# Mutating a minibinder against a class II aminoacyl-tRNA synthetase domain protein

The target is an aminoacyl-transfer RNA synthetases class-II family profile domain-containing protein from the Microgenomates group.

Target sequence: MIQSFFLKSIRQYFWSKKFTEVEIPYLNPSLPLEPNIYSLKTTWQHKNIDYFLPTSPEFALKNFITKNKRDCFAISHCFRDLENSNSTHTPEFLMLEWYEINKNLNDLQISVQNFVNHFLPKLKFKNIKIKETNFDNEPNFNQYFLNKIEPNLLHDCGIFITGYPAFLSPLAKPKFDEINNFSERSECEASKPEGSEYRKNLFMNRISNRFELYINGIEIANGCEENRDSNSITKSFLQEQEYRLKNQLPLHPISPNFAKMCSGIPPCSGIGVGIKRLLRIINDHGIRF

Starting binder: MTREEFEEELEVLLKKVSPRNAEQLRIQGKWFLNTLEHEEGDEEDIKEAYELAKQLIERVARS

Modelled complex:
Amino acid sequence: MIQSFFLKSIRQYFWSKKFTEVEIPYLNPSLPLEPNIYSLKTTWQHKNIDYFLPTSPEFALKNFITKNKRDCFAISHCFRDLENSNSTHTPEFLMLEWYEINKNLNDLQISVQNFVNHFLPKLKFKNIKIKETNFDNEPNFNQYFLNKIEPNLLHDCGIFITGYPAFLSPLAKPKFDEINNFSERSECEASKPEGSEYRKNLFMNRISNRFELYINGIEIANGCEENRDSNSITKSFLQEQEYRLKNQLPLHPISPNFAKMCSGIPPCSGIGVGIKRLLRIINDHGIRF
Amino acid sequence: MTREEFEEELEVLLKKVSPRNAEQLRIQGKWFLNTLEHEEGDEEDIKEAYELAKQLIERVARS
């Protein structure tokens, strides 16, 4: 299968399901500030205006949803600097991203499984849940992932990984621990929780309503139930910019418009798929799957 | 807040912060001024965006 036919097939798949294709502006005055996602900058020299190349179609798709409240998708080039995983020779990649209105994470997982099985009809899927919830910081999580998750990424099937810590995914809807929910009710009005680190750090122990999909050890997709809490999103952006300032990392402006937009969308779930990665799997393994 | 009022306030703030914090403030200020020229939003939204940038600078200065 060549890329041209693959892109046609992707469009036909989503059009048959009544999704609207959204065009993505490539020159953005600001972007979301997500951990480990760094933008490329360009300048309109004549006007002395800085723009940032999209790291995903997310802003444009969510903007479409605020106005139209419909299922939508985009196919666009995306640009990311300072990749921290297996380094690439180019900062540019082709992404498919779509959003499903009034759908939760489980619904999205079924949807992406159906999408992948359209091209790989024999591919089977398994789930791995991250069981640890108390990560002090990102290196602590990365060590856990390398030691406990990566060895279990089986080949010849799709692996959904769930249970990611919430601080790594500020745009994904957080999930409360059952134990914390139970304690919260019994103590909310009665007393000060002295010495209880869990109550003071409730948000640090939260997990994200997010998954990643791996096929043959390769990350293919990243999906979540969308965060609609503008205050939570704004706080996360301020924390990330503070981190970037301290660590001499690439900066871009913070706009309140993205966080406000997120509070104005209906409940939804969204997912990004690496088009070239998926096409390579289809071409290399399509007979087996 | 007028463009001139914002530019005056920004210039004063730039003199009071470290070179690194000044870089962030210039980035944020440039975005804010461009938003004023091309945005149909009301004055309150624009002021809120400026206060957000100012809060960021104050937080970084404390750490």

All structures and binding outcomes here are computed predictions, not measurements.

## Trial 1: K16M

Lys16 lies in the binder's first helix and has no assignable contacts, because the starting design lacks a reliable docking position. The K16M variant seems, in the model, to bind less strongly. It also fails to dock convincingly, so there is no interface to interpret, and the starting design remains the current lead.

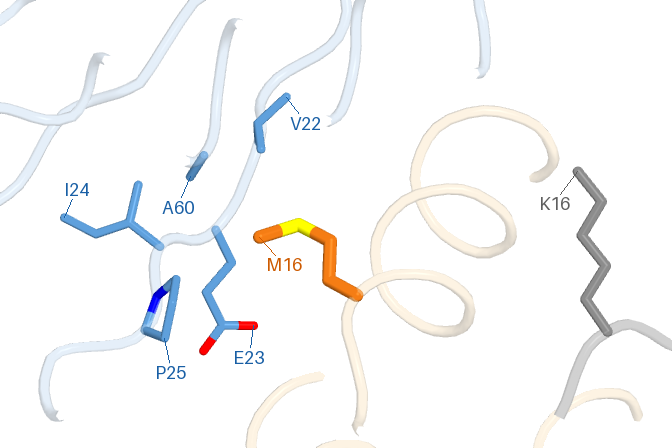
K16M near target Glu23, Ile24 and Pro25, with the old binder overlaid on the new pose, old side chain gray, new one orange and target residues blue. Only one of the repeated predictions is pictured each time, with dashes for its possible hydrogen bonds; a bond that most other predictions lack is treated as absent in the text.

## Trial 2: Q28L

Gln28, in the binder's second helix, likewise has no defined partner. Q28L is predicted to strengthen binding greatly, and becomes the current lead. The binder now docks, with Leu28 brushing target Gln241, Leu251 and His252. A nonpolar side chain is probably easier to bury here than an amide, though such light contact hardly explains the size of the gain.

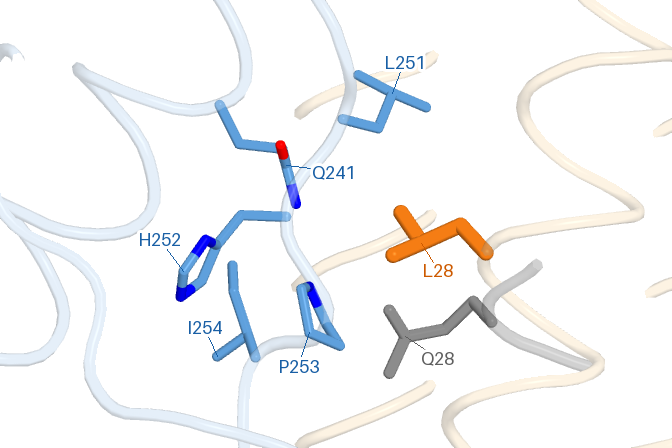
Q28L beside target Gln241, Leu251, His252 and Pro253.

## Trial 3: A49I/V60I

In the binder's third helix, Ala49 grazes target Pro256 and Asn257, while Val60 rests on Gln241 and Leu245. The pair is about neutral for predicted binding and is not kept. Ile49 packs more fully against the same partners and Ile60 lies on Leu238 and Gln241, but binder Asp45 loses its salt bridge to target Lys260. Gains and losses may cancel.

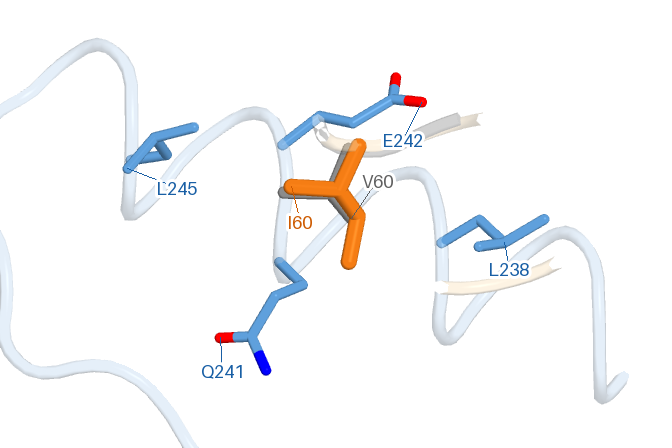
V60I among target Leu238, Gln241, Glu242 and Leu245.

## Trial 4: R20M

Binder Arg20, in the second helix, lies against target Gln248 and hydrogen-bonds to it. Against the current lead, R20M loses heavily on predicted affinity. Met20 finds no lasting partner, probably because methionine cannot replace arginine's hydrogen-bond donors.

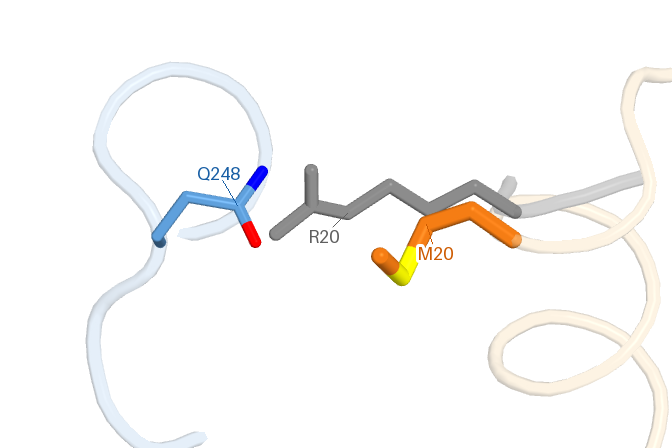
R20M beside target Gln248.

## Trial 5: W31R/T35S

In the binder's second helix, Trp31 hydrogen-bonds to target Asp50 and spreads across Phe52 and Leu251 through Pro253. Thr35 hydrogen-bonds to the target's Pro29 backbone and contacts Ser30 and Pro256. Predicted binding rises sharply, and both mutations join Q28L in the current lead.

The binder shifts. Arg31 forms a salt bridge with Asp50 and a hydrogen bond with Asn48, despite the target's positive Lys41 nearby, and Ser35 sits against Pro29. Binder Leu28 settles onto target His252 and Pro253, and binder Leu25 onto Leu245. Charge pairing and reseating plausibly both contribute, but neither mutation can be credited alone.

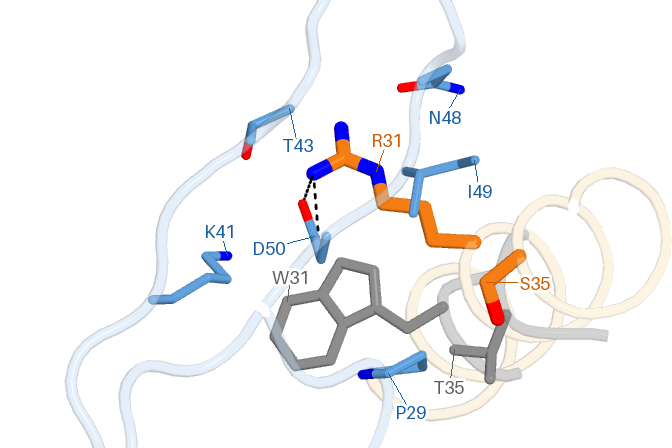
W31R/T35S near target Pro29, Lys41, Asn48 and Asp50, with the old binder overlaid on the new pose.

## Trial 6: L28Q/N34Q

Binder Leu28 rests on target His252 and Pro253, and Asn34, on the same helix, hydrogen-bonds to the backbone of target Asn48. This variant appears in the model to bind far less strongly than the current lead. Gln28 lies against Leu251 and His252, Gln34 trades the backbone bond for contact with Ile49, and binder Arg31 lets go of Asn48. Weaker nonpolar packing, lost hydrogen bonds or both could be responsible.

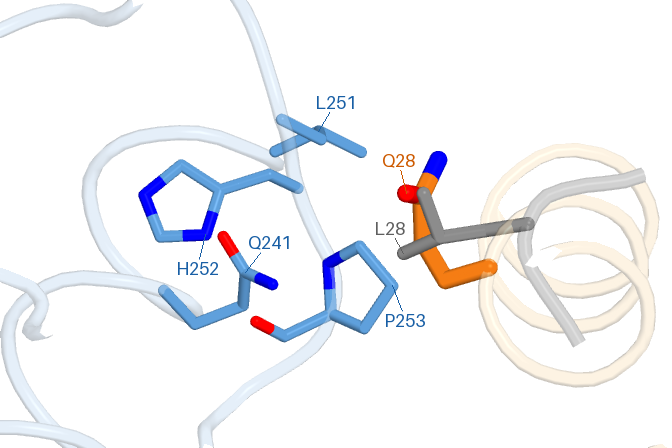
L28Q beside target Gln241, Leu251, His252 and Pro253.

## Trial 7: Y50L

Tyr50, in the binder's third helix, makes no persistent contact with the target. Y50L is predicted to weaken binding substantially and is dropped. Leu50 does not engage the target either, yet the binder's Asn21, Arg31 and Phe32 lose their respective contacts with Leu245, Asn48 and Pro29. The effect looks indirect, perhaps through the packing of the binder's own helices.

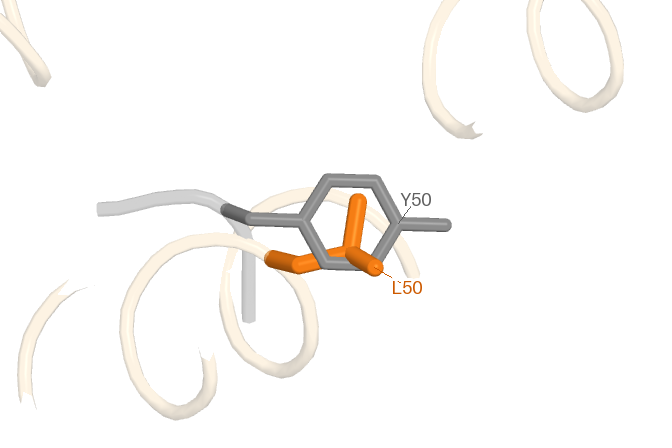
Y50L, with no target residue close enough to draw.

## Trial 8: E39Q/R59F

Glu39, in the binder's second helix, only skims target Pro29. Arg59, in the third, forms salt bridges with target Glu187 and Glu242 and leans on Leu238. The change badly hurts predicted binding and is discarded. No reliable docking remains. Phenylalanine cannot pair with those glutamates, making R59F the likelier cause, though it is not tested alone.

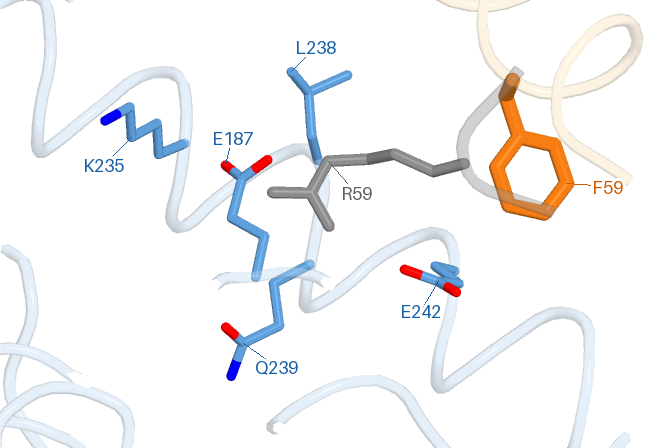
R59F near target Glu187, Leu238 and Glu242, with the variant overlaid on the earlier pose.

## Trial 9: N34D/V60I

Binder Asn34 bonds to the target's Asn48 backbone, and binder Val60 now rests on Glu242. On predicted affinity, this variant falls far behind the current lead. It has no convincing bound position. Aspartate lacks asparagine's amide donor and adds negative charge, which may disrupt the backbone bond. V60I was part of a neutral pair earlier, but in a different pose, so it cannot be cleared.

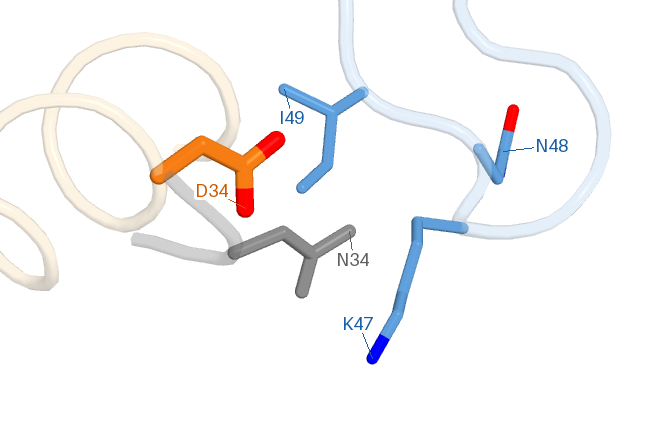
N34D beside target Lys47, Asn48 and Ile49.

## Trial 10: F32E/Q55R

Phe32, in the binder's second helix, nestles against target Pro29, Pro253 and Pro256, while Gln55, in the third, lies on Leu238. Predicted binding drops steeply, so the current lead stands. Arg55 keeps the Leu238 contact, but Glu32 only brushes the loop from Pro253 to Pro256, and the binder's hydrogen bonds to Asn48 disappear. Proline rings pack well against aromatics, so a carboxylate is probably a poor substitute.

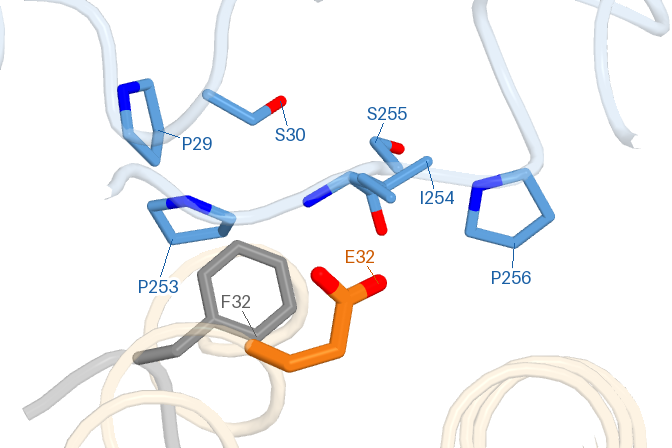
F32E among target Pro29, Pro253, Ile254 and Pro256.

## Trial 11: F32W/H38I

Binder Phe32 contacts the same prolines, and His38, farther along the helix, rests on target Trp44 and Ile49. The modelled variant seems to bind much more weakly and is set aside. Trp32 keeps Pro253 and hydrogen-bonds to the Ile254 backbone but leaves the other prolines, while Ile38 moves to Pro29 and Tyr51. The Asn48 bonds vanish again, suggesting that one or both new shapes displace the helix.

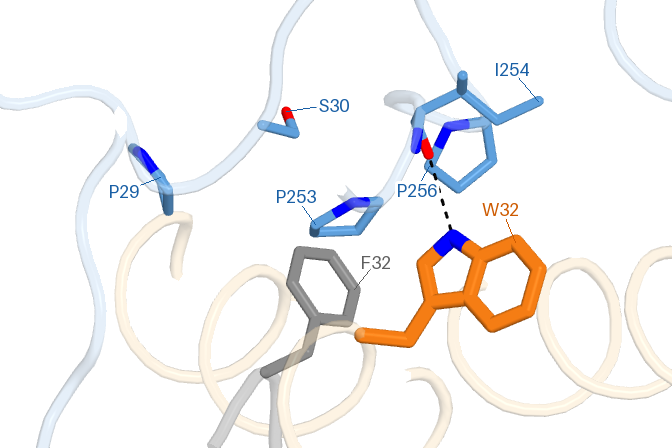
F32W among target Pro29, Pro253, Ile254 and Pro256.

## Trial 12: N34Q

Here binder Asn34, the partner of the target's Asn48 backbone, changes alone. N34Q is predicted to weaken binding severely and is not carried forward. The binder no longer docks reliably. Glutamine keeps the amide but adds a methylene, so reach appears to matter, and this mutation could account for much of the loss in trial 6.

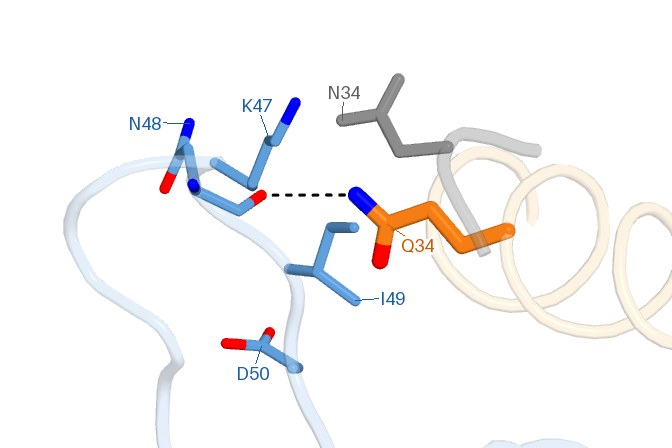
N34Q beside target Lys47, Asn48, Ile49 and Asp50.

## Trial 13: R31K/S63Y

Binder Arg31 engages target Asp50 and Asn48, and Ser63, at the binder's C-terminus, hydrogen-bonds to target Lys246. The pair greatly harms predicted binding, leaving the current lead in place. No trustworthy pose emerges. Lysine keeps the charge but may not span both partners as a guanidinium can, and tyrosine may be too bulky; the effects cannot be separated.

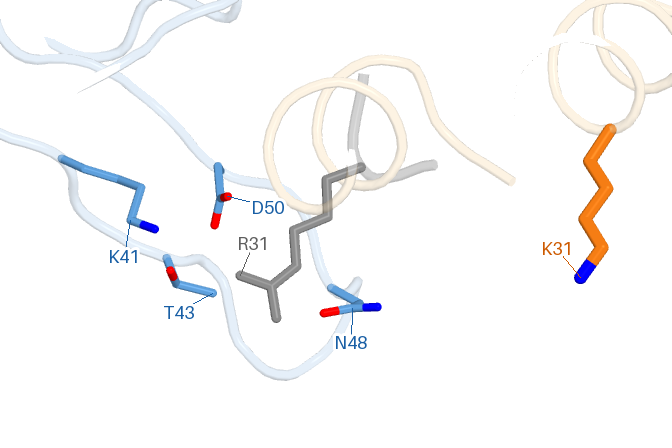
R31K near target Lys41, Asn48 and Asp50, with the variant overlaid on the earlier pose.

## Trial 14: Q24Y/H38M

In the binder's second helix, Gln24 lies on target Leu251, and His38 on Trp44 and Ile49. The variant trails the current lead by a wide margin in predicted affinity. Tyr24 keeps Leu251 and adds Leu245, and Met38 keeps histidine's partners, so the contacts do not explain the loss.

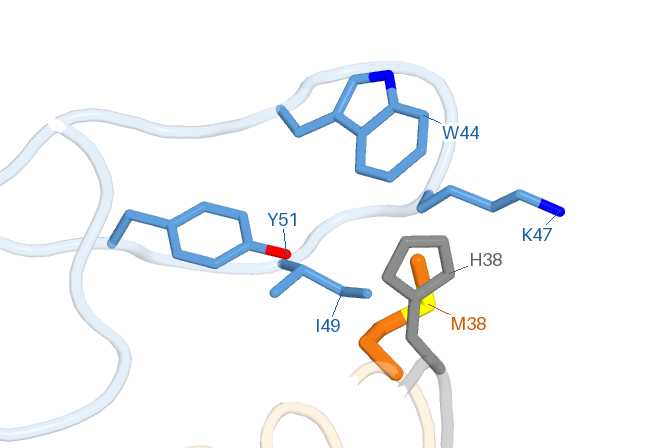
H38M beside target Trp44, Lys47, Ile49 and Tyr51.

## What the target wants from a binder

The best design is Q28L/W31R/T35S from trial 5, which docks confidently and is predicted to bind far better than the start.

Final binder: MTREEFEEELEVLLKKVSPRNAEQLRILGKRFLNSLEHEEGDEEDIKEAYELAKQLIERVARS

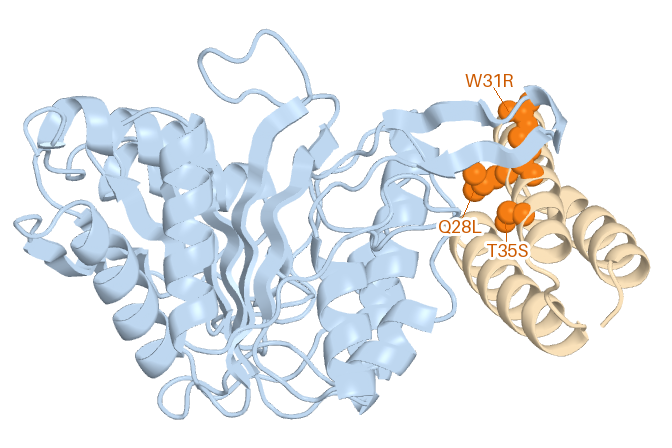
The final complex, target pale blue and binder pale orange, with the changed side chains as orange spheres.

On the binder's second helix, the predictions favor nonpolar packing against the target's proline-rich loops: Leu28 on His252 and Pro253, and Phe32 on Pro29, Pro253 and Pro256. Alongside, they favor well-placed polar groups: Arg31 at Asp50 and Asn48, accompanied by a small Ser35, and the short amide of Asn34 at the Asn48 backbone. Arg20 beside Gln248 is preferred to methionine, on evidence from the earlier pose.

On the third helix, the model pairs binder Arg59 with target Glu187 and Glu242, and binder Glu48 with Lys260. The binder's Leu52 and Leu56 add packing, though these and Glu48 are never varied.

The predictions argue against lengthening Asn34 or replacing Tyr50 with leucine, even though the latter lies off the interface. Paired mutations suggest, less firmly, avoiding glutamine at binder position 28, lysine at 31, glutamate or tryptophan at 32, aspartate at 34 and loss of the charge at 59.